How does a protein grip a surface where greasy patches lie among charged and polar side chains? It must cover the former while finding partners for any of the latter that it shields from water. The target here, a nicotinamide-nucleotide amidohydrolase family protein from an Actinomycetota bacterium, poses that problem along a helix and a neighbouring strand. The binder is a nanobody. All structures and binding effects described here are computed, and none is measured in a laboratory.

Target sequence: MTEPSVATALIDSLRQSGLKLAVAESLTGGQVAAAIVDVPGASDVFLGGVVAYATAAKTGMLGLSPALLESRGAVDADVAAEMARSCAERFATSCGVSKDRVLGLSSTGVAGPASQDGKPAGTVYVAACLGESIQVLDFHFEGDRNQVREQATQSALGLAVSLLRQL

Starting nanobody: EVQLVESGGGLVQPGGSLRLSCVGSGRLSDSYIMGWYRQAPGQEPEFLARIFNNGFTIYADSVKGRFTISRDLAKSTVYLQMDYLKPEDTAVYYCNAQDLRSSGQAWGQGTQVTVSS

Predicted structure:
């Protein structure tokens, strides 16, 4: 038997739980959102996403503190957490859905080949936020730029599925 | 906390094959990203392969085409099939699990693979 994709599992879990999804991406560049919309019926649960690629866009589009970004850089656990939290809140407000029913999901990291913010290529943070619960994972992935981005995408989706199964 | 136990190592001639197994003490399918690493004496650990909880796999260039990572979810087991082995593949092989619910990692104790005539 073939395992369903992590995106399919995520959509099914969200639907069964009465939850919605919003994503905030940096290094993954929209791959998380694309994987989600590849699944038929994603519109039942997926509100949308933001690719906040430039550091300034994290402040402008997601409201992250400029002081946080200056002190920690864009590749940081607290930055990933704030991206997920803000994304969930902003899409909930815009779409008229209770914030407590929107799962926010974020990714930031160094795809490479050069380092960034003092972090080597392959450094990835993913975060999920639901209500007051925020989980952040850090990874150090091997591979070239696209392999790091693919692993980051799969990790973000996997975190979301894992969080929902704890409910 | 998950505990990992590797097996299947041993002595093999060049060109031969081995299949390593890594058995986990808990349920692995939904919560862990699994991988294989190796370390030759005096060397830094080398990443070989990773399998995500949805079955997506990735390989280091040094083993792509010769090594295959796979899993059996019912048995909480991850495998590394190693074909066309070379003396340069001699090392201790380690299984790794990264927890998708925390920042925790688990490592097995290692299994020796020796490729020699």
């Amino acid at each position: 038997m073939t395992e369903p994709s992590v995106a399919t599992a995520l959509i099914d879990s969200l639907r069964q739980s009465g939850l919605k999804l919003a994503v905030a991406e940096s290094l993954t560049g929209g791959q998380v959102a694309a994987a989600i919309v590849d699944v038929p019926g994603a519109s039942d649960v997926f509100l949308g996403g933001v690719v906040a690629y430039a550091t300034a866009a994290k402040t402008g589009m997601l409201g992250l503190s400029p002081a946080l970004l200056e002190s920690r850089g864009a590749v940081d656990a607290d930055v990933a957490a704030e991206m997920a939290r803000s994304c969930a809140e902003r899409f909930a407000t815009s779409c008229g859905v209770s914030k407590d029913r929107v799962l926010g999901l974020s990714s930031t990291g160094v795809a490479g080949p050069a380092s960034q913010d003092g972090k080597p290529a392959g450094t990835v943070y993913v975060a999920a936020c639901l209500g007051e619960s925020i989980q952040v994972l850090d990874f150090h992935f091997e591979g070239d730029r696209n392999q790091v981005r693919e692993q980051a995408t799969q990790s973000a989706l996997g975190l979301a599925v894992s969080l929902l199964r704890q409910l | 906390e998950v505990q990992l136990v590797e097996s299947g190592g041993g002595l093999v001639q060049p060109g031969g094959s081995l299949r390593l197994s890594c058995v986990g003490s808990g349920r692995l399918s939904d919560s862990y990203i699994m991988g294989w690493y190796r370390q030759a004496p005096g060397q830094e650990p080398e990443f070989l392969a990773r399998i995500f909880n949805n079955g997506f796999t990735i390989y280091a260039d040094s083993v792509k085409g010769r090594f295959t990572i796979s899993r059996d979810l019912a048995k909480s087991t991850v495998y590394l099939q190693m074909d066309y082995l070379k003396p340069e593949d001699t090392a201790v092989y380690y299984c790794n699990a990264q927890d998708l619910r925390s920042s925790g990692q688990a490592w097995g104790q290692g299994t020796q693979v020796t490729v020699s005539s």

Residues are numbered sequentially along each chain, without an antibody numbering scheme. Every replacement is in the nanobody, and each mutant is compared with the parent sequence, the best design up to that point.

## Arg101 and Ser102

In CDR3, Arg101 rests against target Gln166 and Ser102 grazes target Leu137. What follows from changing Arg101 to Tyr and Ser102 to Thr?

Predicted affinity decreases. The mutant has no reliable placement on the target. Both new side chains are less adaptable in shape, which may matter, but their effects cannot be separated.

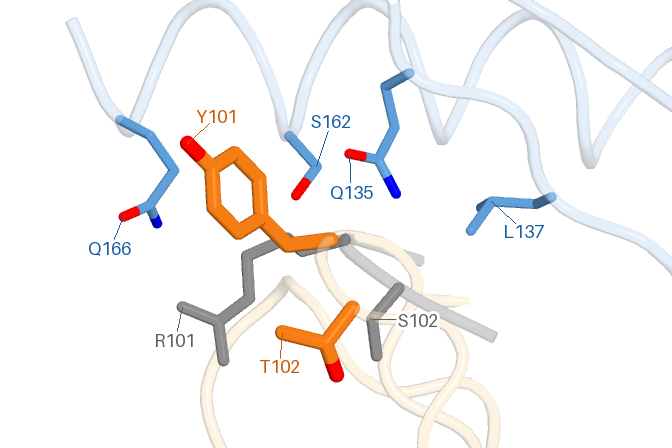
Arg101 to Tyr and Ser102 to Thr near target Gln135, Leu137, Ser162 and Gln166, with old side chains gray, new ones orange and target residues blue. Dashes in these pictures mark polar contacts in a single prediction; the text follows the consensus of the predictions, so the two can differ.

## Phe52 and Asp99

Phe52 in CDR2 lies against target Phe141, Gln151 and Gln154, while Asp99 in CDR3 makes no lasting contact. How does the nanobody take Phe52 to Lys with Asp99 to Tyr?

It is a poorer predicted binder, and its position becomes uncertain. Putting a charge where a ring meets another ring is a plausible cost, though Tyr99 may contribute.

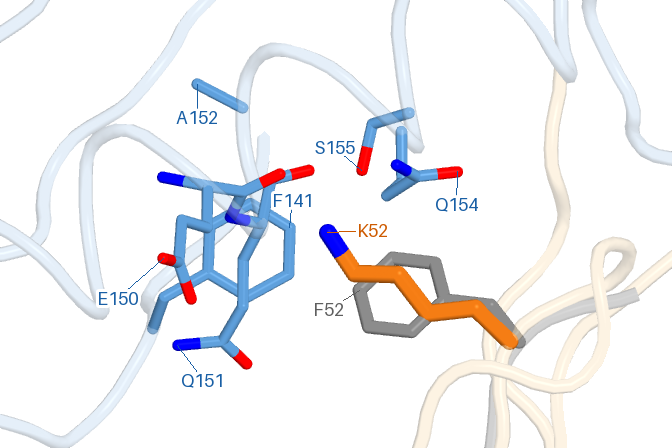
Phe52 to Lys, laid onto the parent's pose, near target Phe141, Gln151 and Gln154.

## Asp30

Asp30 in CDR1 forms a salt bridge with target Arg165. What does Asp30 to Gly do?

The replacement is predicted to diminish binding, and no dependable complex emerges. Glycine offers no charge and loosens the backbone, and either could explain the loss.

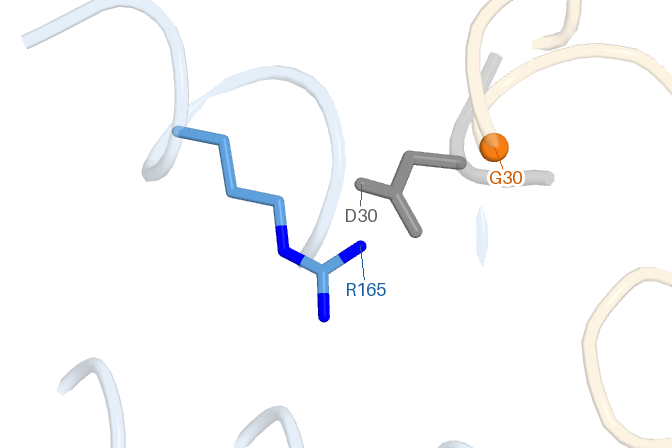
Asp30 to Gly, laid onto the parent's pose, beside target Arg165.

## Asp30 and Arg101

Suppose Asp30 to Gly comes with Arg101 to Gly, changing the partners of target Arg165 and Gln166 together. What then?

Predicted affinity is lower than the parent's, again without a trustworthy placement. Since Gly30 is unfavourable alone, this says little about position 101.

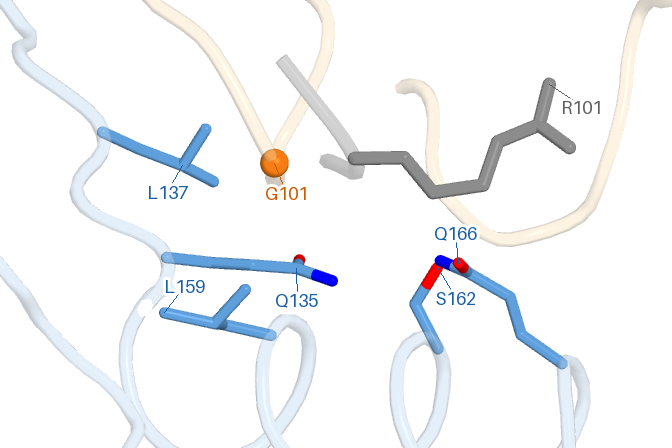
Arg101 to Gly, laid onto the parent's pose, near target Leu137, Ser162 and Gln166.

## Ser102

Ser102 only brushes target Leu137. How does Ser102 to Gly compare?

The mutant scores below the parent sequence in predicted binding, and its docking is uncertain. So faint a contact hardly explains this; glycine may make CDR3 too flexible.

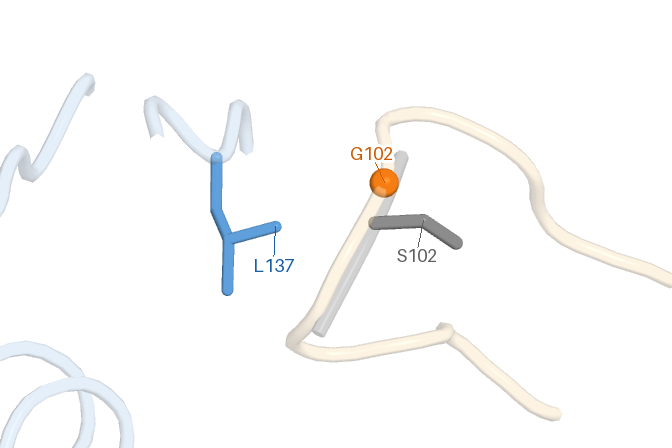
Ser102 to Gly beside target Leu137.

## Asn54

Asn54 in CDR2 touches target Val6 and hydrogen-bonds to target Gln154. What comes of Asn54 to Leu?

Predicted affinity increases greatly. Leu54 gives up the hydrogen bond and nestles against target Val6 and Val161. Elsewhere, Asn53 now bonds to the backbone of target Gly158, and the backbone of Leu100 to target Gln135. Covering the valines with a nonpolar side chain is probably worth more than a bond that water can also supply. This mutant becomes the parent sequence.

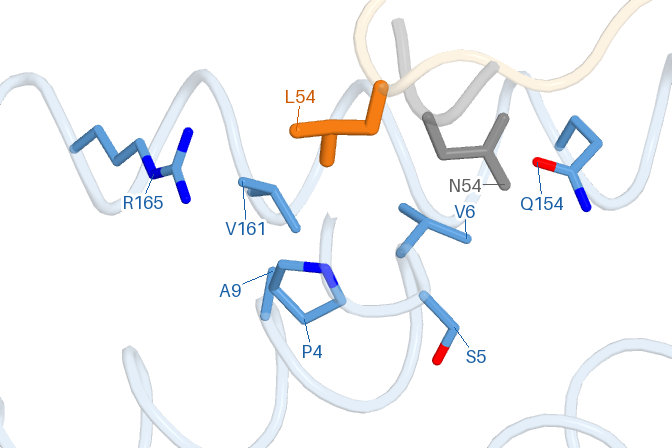
Asn54 to Leu among target Val6, Ala9, Gln154 and Val161.

## Gln98

In the new parent, Gln98 of CDR3 lies on target Phe139 and hydrogen-bonds to the backbone of target Asp138. What is the effect of Gln98 to Asn, the same amide on a shorter stalk?

Predicted affinity falls sharply, and the complex cannot be placed with confidence. Asparagine may not reach the target backbone, a bond on which this particular parent could depend.

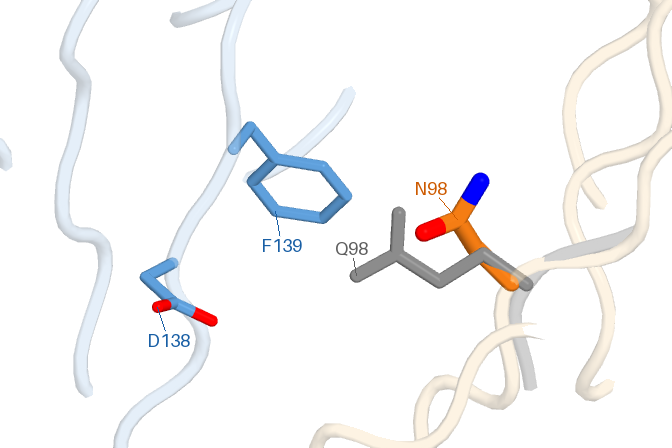
Gln98 to Asn beside target Asp138 and Phe139.

## Ile33 and Leu54

Ile33 in CDR1 sits against target Phe139, and Leu54 against target Val6 and Val161. Where do Ile33 to Asn and Leu54 to Tyr lead?

The result is a far poorer predicted binder that docks differently. Asn33 has no stable contact, and Tyr54 lands on target Leu137, Phe139, Ser155 and Gly158. Losing the nonpolar partner of Phe139 may let the nanobody shift, but neither replacement is isolated.

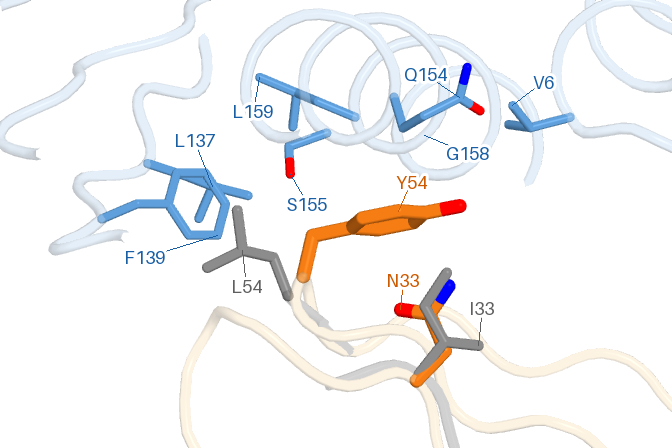
Leu54 to Tyr and Ile33 to Asn, with the old binder laid onto the new pose, near target Val6, Leu137, Phe139 and Gly158.

## Ile33 and Asn53

Now take Ile33 to Asn, again at target Phe139, with Asn53 to Met, at the CDR2 residue bonded to the backbone of target Gly158. How does this pair fare?

Predicted affinity is lower. The nanobody again changes orientation, with Asn33 disengaged and Met53 on target Phe141 and Ser155. Both displaced mutants share Asn33, which points toward position 33 without proving it responsible.

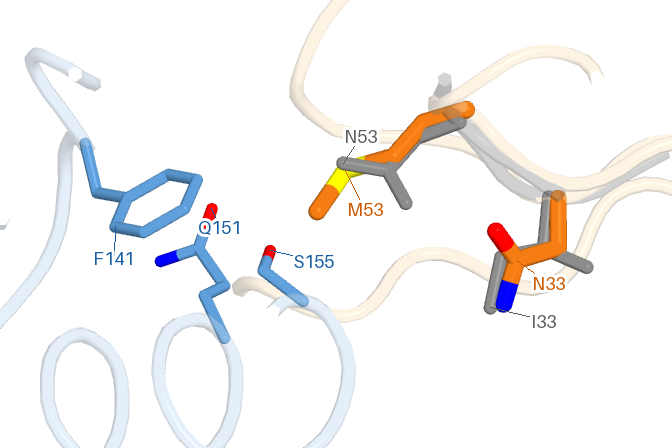
Asn53 to Met and Ile33 to Asn, with the old binder laid onto the new pose, near target Phe141, Gln151 and Ser155.

## Asp30 and Leu100

Asp30 pairs with target Arg165. Leu100 in CDR3 contacts target Leu137, Phe139 and Gly158, and bonds through its backbone to target Gln135. What happens with Asp30 to Glu and Leu100 to Pro?

Together they are predicted to diminish binding severely, leaving no credible placement. Glutamate keeps the charge, so proline, which restricts the backbone and has no amide hydrogen, seems the likelier cause.

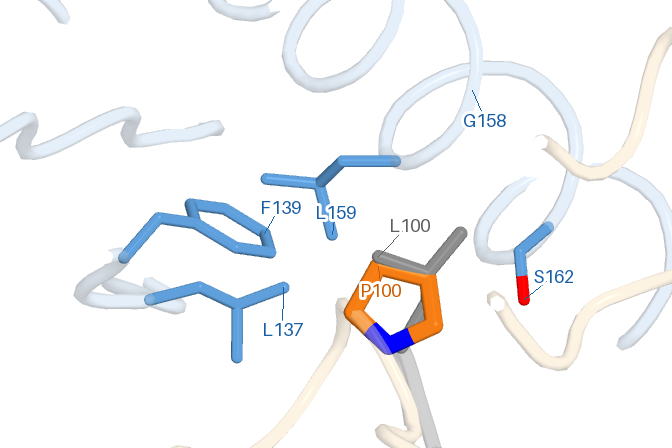
Leu100 to Pro, laid onto the parent's pose, near target Leu137, Phe139 and Gly158.

## Leu54 and Gln98

Leu54 covers target Val6 and Val161, while Gln98 meets target Asp138 and Phe139. What if Leu54 to Tyr and Gln98 to Asn come together?

Predicted affinity increases, and the mutant becomes the parent sequence. Tyr54 keeps both valines and adds target Ala9. Asn98 stays on target Phe139 without the backbone bond, Ser103 gains a hydrogen bond to target Asp138, and Asn53 loses its hold on target Gly158. The broader ring and new bond may compensate for the losses. Since Asn98 alone was very costly, its effect evidently depends on context.

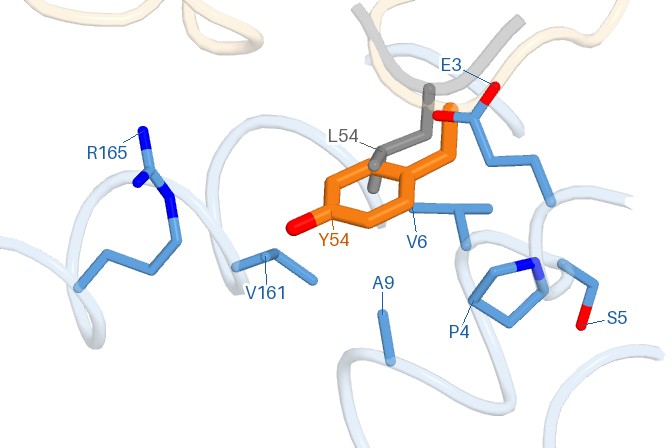
Leu54 to Tyr among target Pro4, Val6, Ala9 and Val161.

## Tyr59 and Leu100

Tyr59 in CDR2 skims target Gln147. Leu100 touches target Leu137 and Gly158, its backbone still bonded to target Gln135. How do Tyr59 to Glu and Leu100 to Ile compare?

The mutant scores far below the parent sequence in predicted binding. Glu59 remains peripheral, and Ile100 keeps the nonpolar contacts but loses the backbone bond. Also gone are the contacts of Phe52, Arg101 and Ser103 with target Ser155, Gln166 and Asp138, respectively. Isoleucine branches close to the backbone and may distort CDR3, although the new charge could contribute.

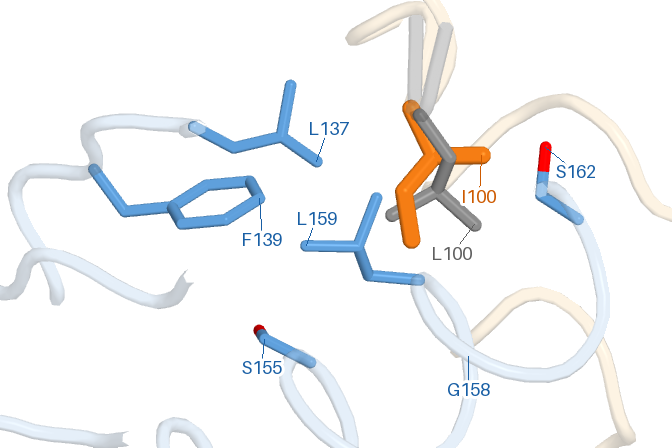
Leu100 to Ile near target Leu137, Phe139 and Gly158.

## Asp30 and Asn53

Asp30 holds its salt bridge to target Arg165, while Asn53 now only grazes target Val6 and Gly158. What do Asp30 to Thr and Asn53 to Val bring?

Predicted affinity is much lower. Thr30 scarcely meets the arginine, Val53 only brushes target Glu3 and Gly158, and Phe52 leaves target Ser155. A charge pair is probably being surrendered with little in return.

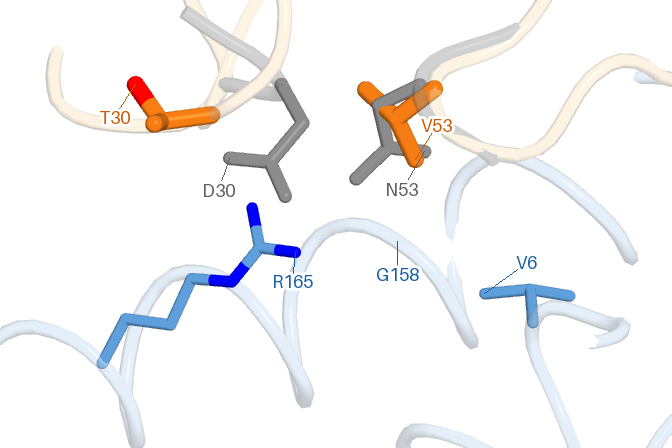
Asp30 to Thr and Asn53 to Val near target Val6, Gly158 and Arg165.

## Asn53 and Gly55

Asn53 is loosely placed by target Val6 and Gly158, and nearby Gly55 just reaches target Glu3. What results from Asn53 to Met with Gly55 to Asn?

The pair is predicted to boost binding and is carried into the parent sequence. Met53 lies across target Gly158, Val161 and Arg165, while Asn55 makes no persistent contact. This comes despite Tyr54 leaving target Val161, Phe52 leaving target Ser155, and Arg71 losing a salt bridge to target Glu3. Methionine may fill the space above the glycine, this time with Ile33 in place, but Asn55 could also help by shaping the loop.

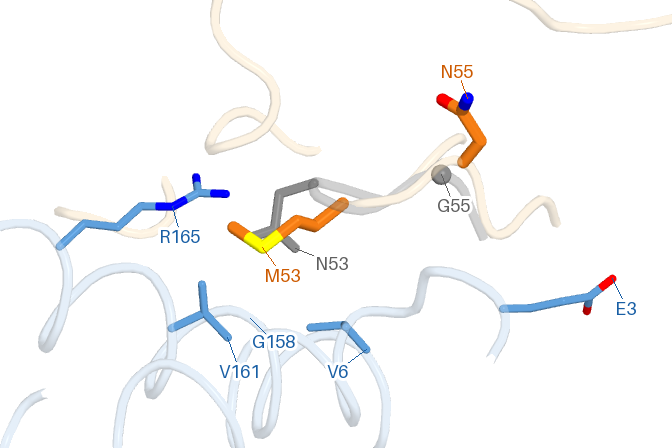
Asn53 to Met and Gly55 to Asn near target Glu3, Gly158, Val161 and Arg165.

## Arg101

Arg101 now engages target Gln135 through its backbone. What does Arg101 to Asn change?

Predicted affinity is about the same, so the parent sequence stays. Asn101 keeps that bond and adds hydrogen bonds to target Ser162 and Gln166, while Ser103 loses its bond to target Asp138. These exchanges may roughly cancel.

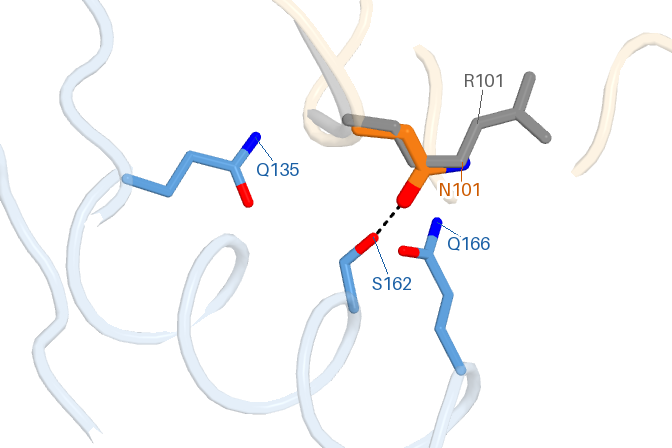
Arg101 to Asn near target Gln135, Ser162 and Gln166.

## Asp30 in the Met53 parent

Asp30 still pairs with target Arg165. How does Asp30 to Pro fare here?

Predicted affinity decreases. Pro30 hardly reaches the arginine, and Met53 loses contact with it too. The aspartate may hold that long side chain where methionine can lean on it.

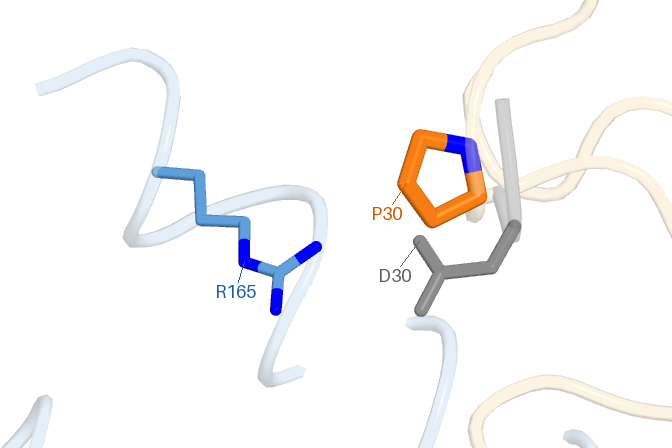
Asp30 to Pro beside target Arg165.

## Ser31 and Met53

Ser31 in CDR1 lightly touches target Ser162, and Met53 spans target Gly158, Val161 and Arg165. What about Ser31 to Thr with Met53 to Phe?

This is a much poorer predicted binder. Thr31 grazes target Ser162 and Arg165, and Phe53 trades the arginine for target Val6. Tyr54 and Asn55 even gain hydrogen bonds, to target Arg165 and Glu3. The contacts do not explain the drop, though a rigid ring may fit less comfortably than methionine.

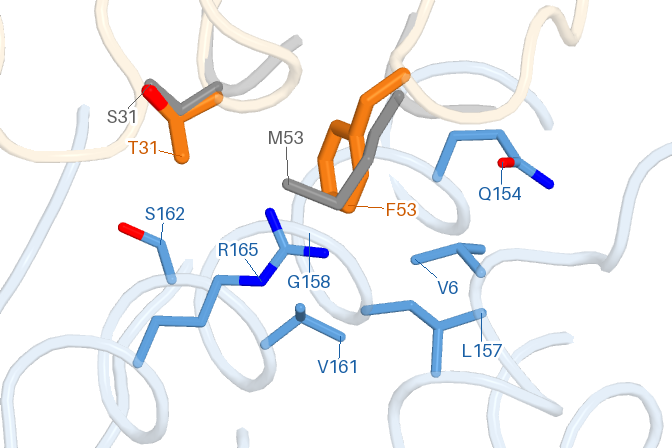
Met53 to Phe and Ser31 to Thr near target Val6, Gly158, Val161, Ser162 and Arg165.

## Tyr59

Tyr59 hydrogen-bonds through its backbone to target Gln147. What is the effect of Tyr59 to Phe?

Predicted affinity is essentially unchanged, and the parent sequence is retained. Phe59 makes the same bond, so the hydroxyl appears dispensable.

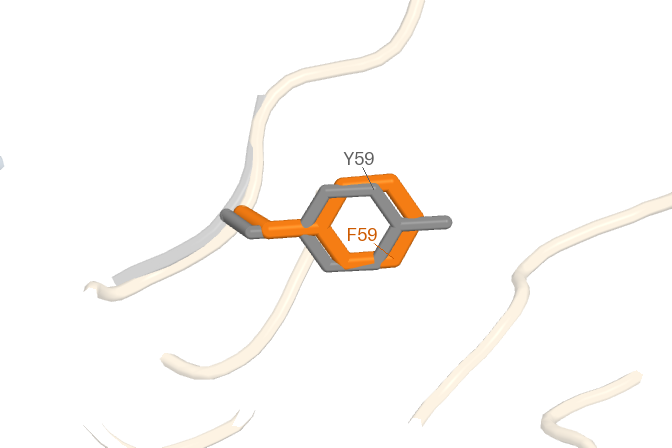
Tyr59 to Phe, with no target residue close enough to be drawn.

## What the target asks of a binder

The best design carries Asn53 to Met, Asn54 to Tyr, Gly55 to Asn and Gln98 to Asn. Its predicted affinity is far higher than that of the starting nanobody, and its interface is modelled with confidence.

Final nanobody: EVQLVESGGGLVQPGGSLRLSCVGSGRLSDSYIMGWYRQAPGQEPEFLARIFMYNFTIYADSVKGRFTISRDLAKSTVYLQMDYLKPEDTAVYYCNANDLRSSGQAWGQGTQVTVSS

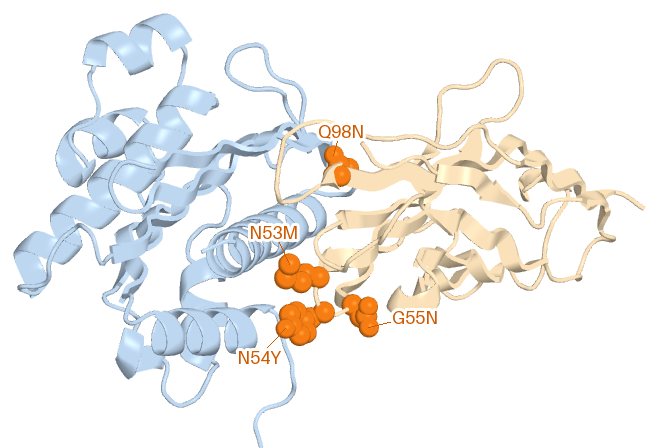
The whole final complex, with the target pale blue, the binder pale orange and side chains that differ from the start as orange spheres.

The predictions favor a large hydrophobic side chain at nanobody position 54, near target Val6 and Ala9, and flexible methionine at 53, over target Gly158 and Val161, at least alongside Asn55. They favor keeping Asp30 opposite target Arg165. Ile33 against target Phe139, Phe52 against target Phe141, and Leu100 over target Gly158 also look worth preserving, though each was only replaced in combination.

Other modelled contacts go untested: Tyr37, Phe47 and Arg50 surround target Glu142, with the arginine supplying a salt bridge, while Phe56 and Ile58 lie along the target helix near Glu150. Positions 59 and 101 bond through the backbone and tolerate phenylalanine and asparagine, respectively.

The predictions argue against removing the charge at 30, putting polar residues at 33 or 52, placing proline or isoleucine at 100 or glycine at 102, and shortening Gln98 while position 54 is leucine. On this target they favor well-fitted nonpolar contact and a preserved charge pair over simply adding hydrogen bonds.